Mutating a nanobody against a Pseudomonas cytoplasmic protein

Target, a cytoplasmic protein from Pseudomonas: MNHFDTELEKSLKTDNIHYERLPKKDEENLINKIQQKITFSGSQINWKILQNATDLSHIDKSLAFSEISEKLNSLGVQRVIFLGDSAIEYAYSIAIADLRRALDIFAEFPQHTYIFPEQLHWIACLAFEGHIDYADLPYDEA

Starting nanobody and first baseline, numbered sequentially along the chain: EVQLVESGGGVVQPGGSLRLSCVASRISIKNLNMAWYRQTPGNQRDWLATISNKGITEYADSVKGRFTVSRDNAKNTVYLQMNSLRPEDTALYYCRDLLRRYWGQGTLVTVSS

Co-folded model of the target and the binder:
Amino acid sequence: MNHFDTELEKSLKTDNIHYERLPKKDEENLINKIQQKITFSGSQINWKILQNATDLSHIDKSLAFSEISEKLNSLGVQRVIFLGDSAIEYAYSIAIADLRRALDIFAEFPQHTYIFPEQLHWIACLAFEGHIDYADLPYDEA
Amino acid sequence: EVQLVESGGGVVQPGGSLRLSCVASRISIKNLNMAWYRQTPGNQRDWLATISNKGITEYADSVKGRFTVSRDNAKNTVYLQMNSLRPEDTALYYCRDLLRRYWGQGTLVTVSS
Repeated sequence: MNHFDTELEKSLKTDNIHYERLPKKDEENLINKIQQKITFSGSQINWKILQNATDLSHIDKSLAFSEISEKLNSLGVQRVIFLGDSAIEYAYSIAIADLRRALDIFAEFPQHTYIFPEQLHWIACLAFEGHIDYADLPYDEA
Repeated sequence: EVQLVESGGGVVQPGGSLRLSCVASRISIKNLNMAWYRQTPGNQRDWLATISNKGITEYADSVKGRFTVSRDNAKNTVYLQMNSLRPEDTALYYCRDLLRRYWGQGTLVTVSS
């Protein structure tokens, strides 16, 4: 486990955030499913082709994180996955009750942070460059 | 452990060409969106090109028309063909999986007369 994950988990524990590290096999399965639902424009998800895409990059960061939290709570999910693309090695499952505080913690790391429920019907990204976006994802056909 | 290994860098004159390779091991790239980046000292890694898991490509304006990204899933390899090279293309070049942190160690390209 690298230095960034150690620092992250220390911060999560200090704030009494309920989290689980995902097993790598589960993380790989989620990544494969998400990558089939999205394309990229440059280094970012191509938000404009996704339904209900919302760009929060122009508002205060605290308000943007509150909106992301409200959206995820409105989905009725119990846990949310945080996946970093650079600094943080593992994906983390965070209890919905701790989501708002977790956003502040993950946003401090030098990476794109992707945030989505296990059901994979919604995604947000806190981009390293400061962009904040979210959108609906298409549902799976079983 | 997952590894991405870039190769094909070197010293070339302005207007020259190079072909970079990125070979993945212990992970299959066939379902992954892959990208090339470059980095100069003291700066962030700049995105250059993306090739989707379905083979759709996109390029940064600075390299469009000069660079071509491609993939060979059977060889677990992504390529970057670099033509009409300029001194400002001098950098350390990296490949990666866009959603995961699988970075390579980089390959150095130097463009100088």

Every structure and binding effect described here is a computed prediction, and nothing has been measured.

Design 1. We begin with N31E in CDR1, where the binder's Asn31 only grazes target Asn32 and Gln35. The mutation is predicted to be neutral. The model cannot place this variant reliably, so we learn little about the glutamate, and the baseline stays.

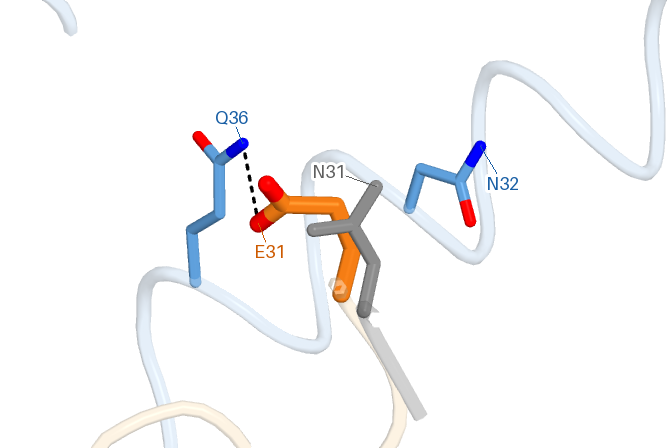
N31E beside target Asn32 and Gln36, with the old side chain gray, the new one orange and target residues blue. Dashes in these pictures mark polar contacts in a single prediction; some don't hold up in repeat predictions, and the text doesn't count them.

Design 2. Next is N33Y/L99F. The binder's Asn33 hydrogen-bonds to target Gln35 and touches Phe40, while Leu99, in CDR3, nestles among target Ile31, Ile34, Gln35, Phe40 and Tyr114. Together they are predicted to be neutral, and we keep neither. Tyr33 lies against target Thr39 and Phe40 without the hydrogen bonds, and Phe99 additionally reaches Ile38. Extra packing may offset lost polar contacts.

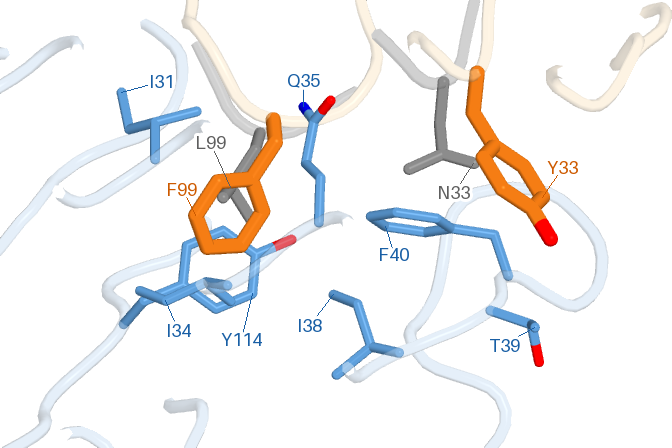
N33Y/L99F with target Ile31, Ile34, Gln35, Ile38, Thr39, Phe40 and Tyr114.

Design 3. L32I alters a CDR1 leucine that brushes target Asn32 and Gln35. We expect binding to be about the same. Ile32 rests on Gln35, and the binder's Arg100 gains polar contacts with target Glu28 and Asn32, yet these bring no clear advantage. The baseline stands.

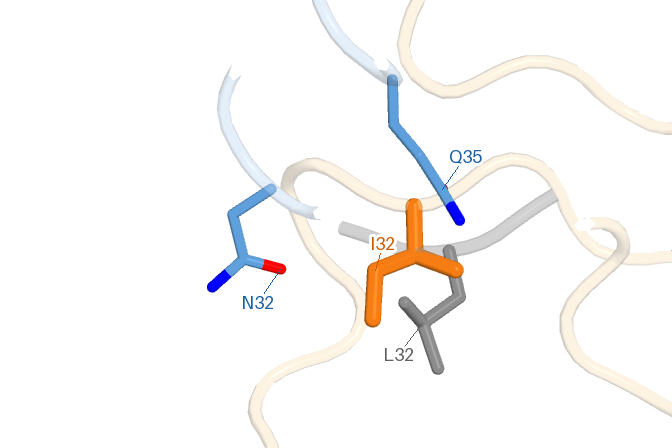
L32I beside target Asn32 and Gln35.

Design 4. N33V/R101M replaces Asn33, the partner of target Gln35, and Arg101, which lies along target Asp85, Ser86, Ile88 and Glu89 and hydrogen-bonds to that loop's backbone. This design is expected to be a weaker binder, and we drop it. Its pose is uncertain. Removing two polar side chains may cost hydrogen bonds, but we cannot apportion the blame.

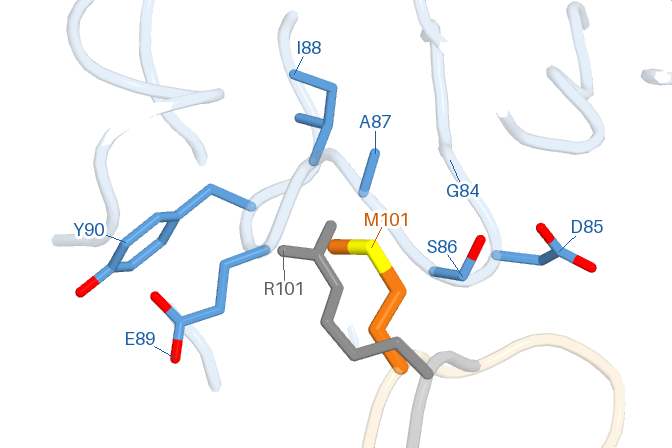
R101M against the target stretch from Gly84 to Tyr90.

Design 5. Now we try L32Y/R96K. Leu32 has only slight contact with the target, whereas Arg96 in CDR3 makes a salt bridge and a backbone hydrogen bond with target Asp85. The pair is predicted to be beneficial and becomes the baseline. Tyr32 hydrogen-bonds to target Asn32 and leans on Gln35, and Lys96 retains just the backbone bond. The binder's Arg100 gains a salt bridge to target Glu28, while Arg101 loses some loop contacts. The new polar contacts may help, though neither mutation is isolated.

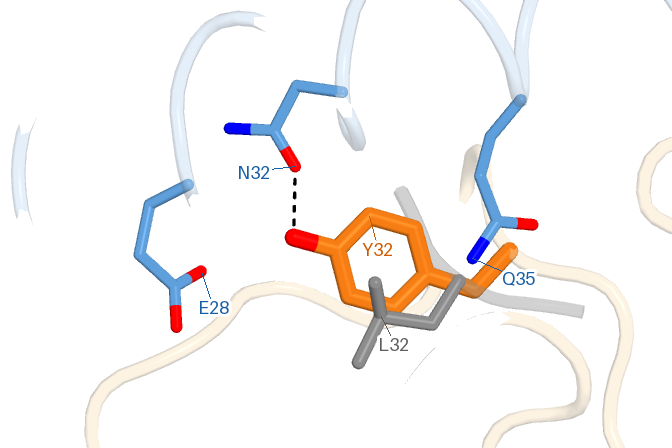
L32Y with target Glu28, Asn32 and Gln35.

Design 6. In I27N/R100I, the CDR1 residue Ile27 hardly reaches target Glu28. Arg100 pairs with that glutamate, hydrogen-bonds to target Asn32 and packs against Ile31. The prediction is a weaker binder, so the baseline holds. Asn27 remains marginal and Ile100 keeps only the packing, although the binder's Glu1 picks up a backbone bond to Glu28. Losing arginine's polar contacts along this helix is the likelier cause.

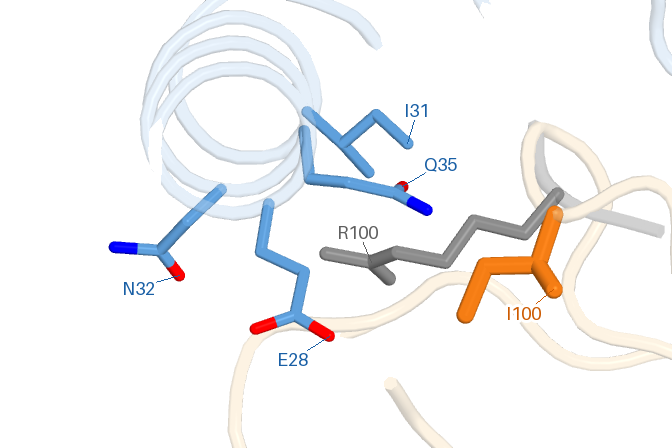
R100I with target Glu28, Ile31, Asn32 and Gln35.

Design 7. E58M/L99H changes Glu58 in CDR2, which hydrogen-bonds to target Ser41 and the Gly42 backbone, and Leu99, which occupies the hydrophobic patch around target Ile31, Ile34 and Phe40. The combination is predicted to be strongly deleterious and is discarded. No reliable pose emerges. Methionine is a poor hydrogen-bond partner and histidine is polar for such a greasy patch, so either could be responsible.

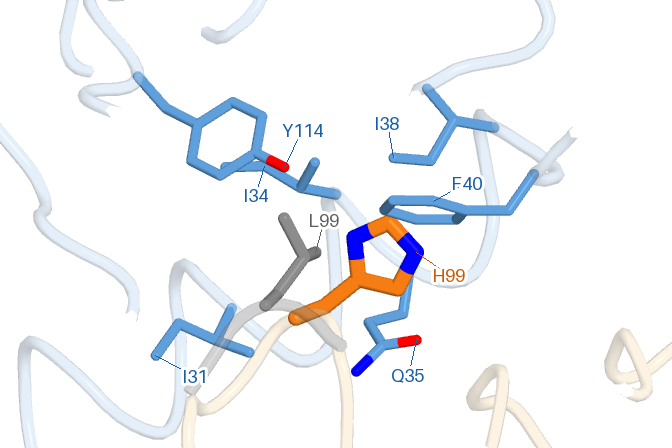
L99H, overlaid on the baseline pose, among target Ile31, Ile34, Gln35, Ile38, Phe40 and Tyr114.

Design 8. We turn to R101H alone. In the baseline, Arg101 touches target Ser86 and Glu89 and bonds to the Ser86 backbone. This variant is expected to be a stronger binder, and we carry it forward. His101 touches the same residues but bonds to the Glu89 backbone instead. A compact, mostly uncharged ring may suit this loop better, though the contacts differ little.

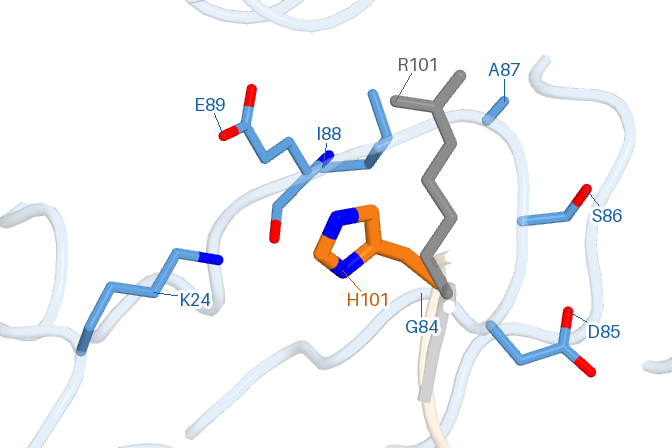
R101H near target Lys24 and the stretch from Gly84 to Glu89.

Design 9. Y32L/E58D restores leucine where Tyr32 bonds to target Asn32 and packs on Gln35, and shortens Glu58, which engages target Ser41 and Gly42. We expect a much stronger binder, and this becomes the baseline. Leu32 keeps the Gln35 packing, Asp58 keeps only the Gly42 backbone bond, and the binder's Asn53 now rests on target Thr39. The shorter acid might let CDR2 sit closer, but the contacts do not explain so large a gain or tell us which mutation supplies it.

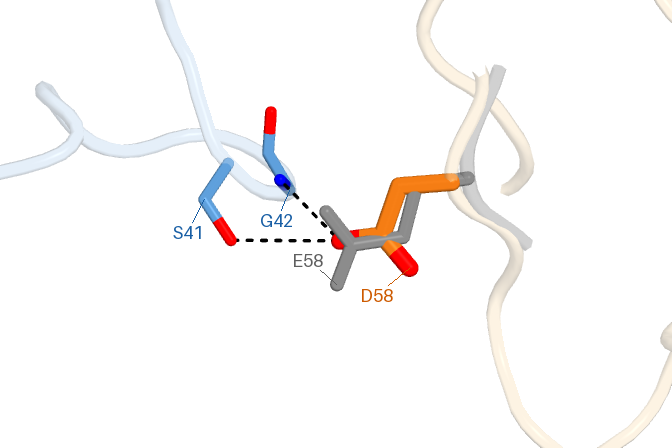
E58D beside target Ser41 and Gly42.

Design 10. N31D puts an acid where the binder's Asn31 skims target Gln35. Its predicted effect is neutral, and we leave it behind. Asp31 is just as peripheral, which probably explains the indifference, even though the binder's Arg100 adds a hydrogen bond to Gln35.

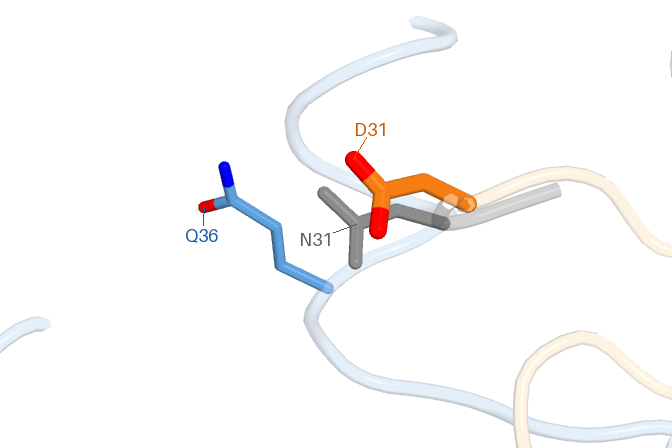
N31D near target Gln36.

Design 11. With N33L/R100Y we replace Asn33, now resting on target Phe40, and Arg100, which contacts target Glu28, Ile31 and Asn32. The result is expected to be a much weaker binder and is set aside. The model finds no dependable pose. Tyrosine cannot form the salt bridge, which would fit design 6, but Leu33 may contribute too.

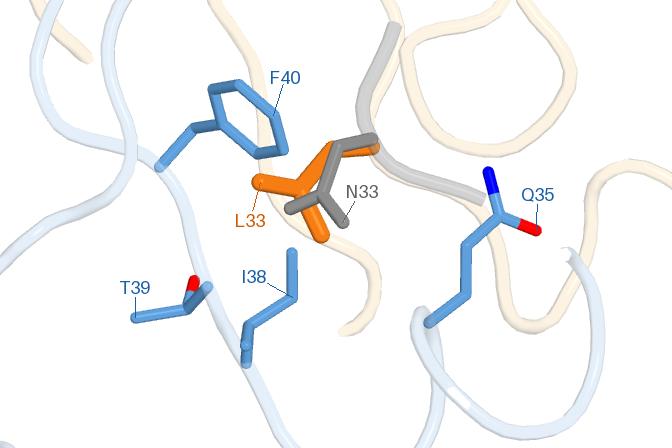
N33L, overlaid on the baseline pose, with target Gln35, Ile38, Thr39 and Phe40.

Design 12. T50S/K96L alters two residues that hydrogen-bond to the target backbone: Thr50 in CDR2 at Gly42, and Lys96 at Asp85. These mutations are predicted to be highly deleterious, so we retain the baseline. Ser50 scarcely reaches Gly42, and Leu96 has no persistent contact. The binder's Ser52 and Asn53 also lose bonds to target Thr39, and Asn53 to Ile38. A few new contacts elsewhere apparently cannot replace these anchors.

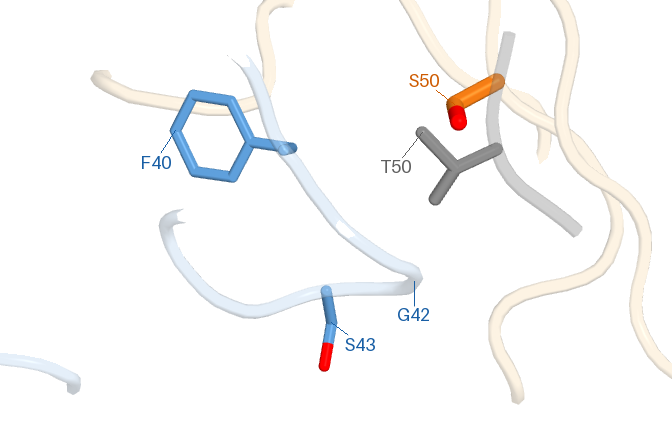
T50S with target Phe40, Gly42 and Ser43.

Design 13. S52Y acts on a single CDR2 residue, the serine that hydrogen-bonds to target Thr39. A far weaker binder is predicted, and the serine stays. We have no trustworthy pose, but a large ring plausibly crowds a spot where a small hydroxyl fits against the target loop.

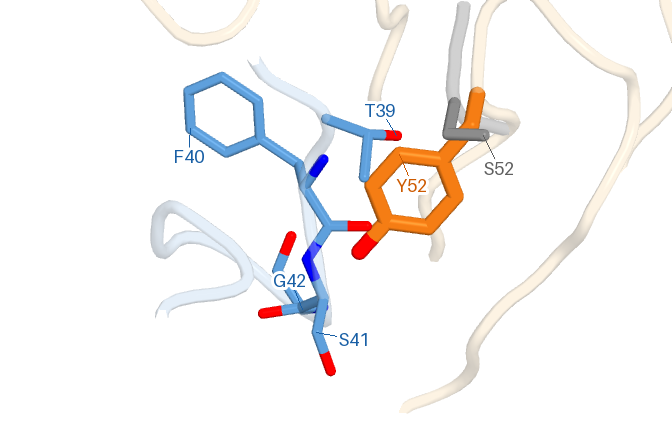
S52Y, overlaid on the baseline pose, with target Thr39 through Gly42.

Design 14. L32F/S52D changes Leu32, which leans on target Gln35, and again Ser52, the partner of target Thr39. The pair is predicted to be deleterious and is not kept. Phe32 preserves the packing. Asp52 touches Thr39 without a hydrogen bond, and the binder's Asn53 loses hold of that threonine. Disruption in CDR2 seems the likelier reason, in keeping with design 13.

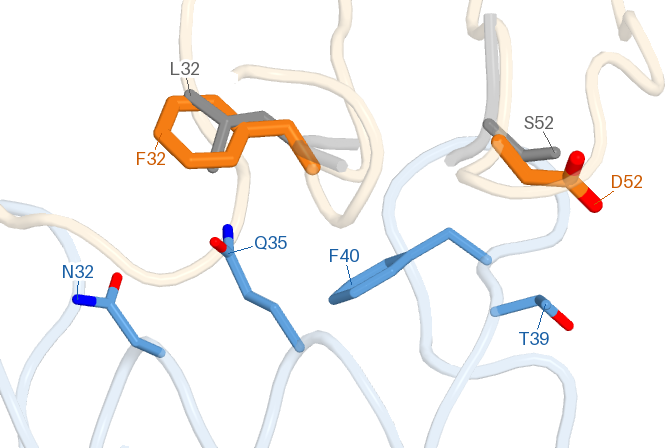
L32F/S52D with target Asn32, Gln35, Thr39 and Phe40.

Design 15. H101R returns arginine to the place where His101 packs against target Ser86 and Glu89. We expect a weaker binder and keep the histidine. Arg101 adds contacts with target Asp85 and the Glu89 backbone, but brings its positive charge close to target Lys24. The binder's Ser52 and Asn53 also lose their bonds to target Thr39. Charge repulsion could explain both this result and design 8.

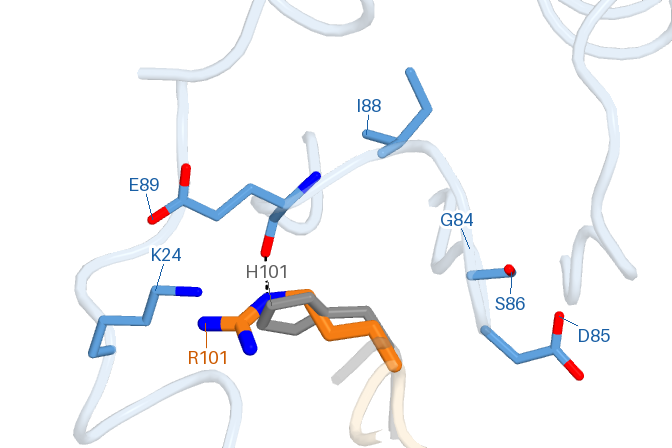
H101R with target Lys24, Asp85, Ser86, Ile88 and Glu89.

Design 16. S28T/N31D changes two CDR1 residues: Ser28 has no lasting target contact, and Asn31 just grazes target Gln35. The prediction is neutral, leaving the baseline unchanged. Both replacements stay on the periphery, where they probably matter little, although the binder's Leu99 loses contact with target Ile38.

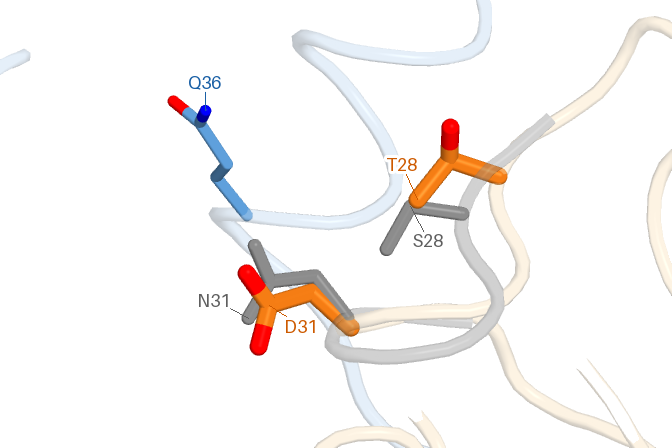
S28T/N31D near target Gln36.

The best design overall is design 9. It carries E58D/R96K/R101H, has a confidently modelled interface, and is expected to be a much stronger binder than the starting nanobody.

Final sequence: EVQLVESGGGVVQPGGSLRLSCVASRISIKNLNMAWYRQTPGNQRDWLATISNKGITDYADSVKGRFTVSRDNAKNTVYLQMNSLRPEDTALYYCKDLLRHYWGQGTLVTVSS

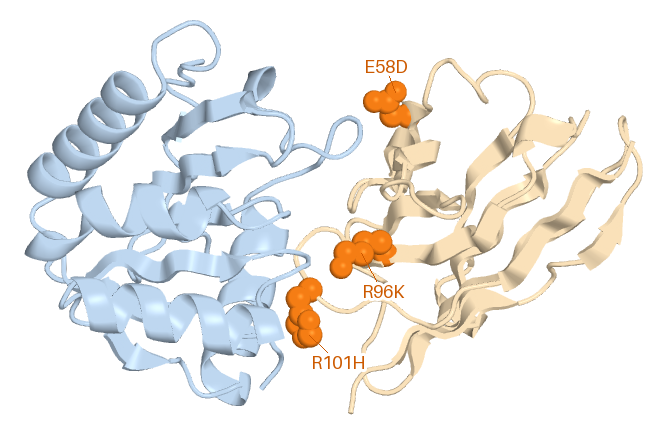
The final complex, with the target pale blue, the binder pale orange and side chains that differ from the start as orange spheres.

So what does this target want? The predictions favor a hydrophobic center, with the binder's Leu99 among target Ile31, Ile34, Ile38, Phe40 and Tyr114, and Leu98 on Phe40. Beside it, they favor Arg100 reaching target Glu28 and Asn32, while the binder's Asp97 bonds to target Gln35. At the target's Asp85 to Glu89 loop, they favor a donor such as Lys96, and histidine over arginine at binder position 101, probably because target Lys24 is nearby. Along the target's Ile38 to Gly42 loop, they favor the short polar side chains Thr50, Ser52, Asn53 and Asp58.

Binder positions 28, 31 and 32 appear comparatively tolerant. The predictions argue against bulk at position 52 and arginine at 101. Less certainly, because those mutations came in pairs, they also disfavor an acid at 52, a polar residue at 99, and stripping the charge from 58, 96 or 100.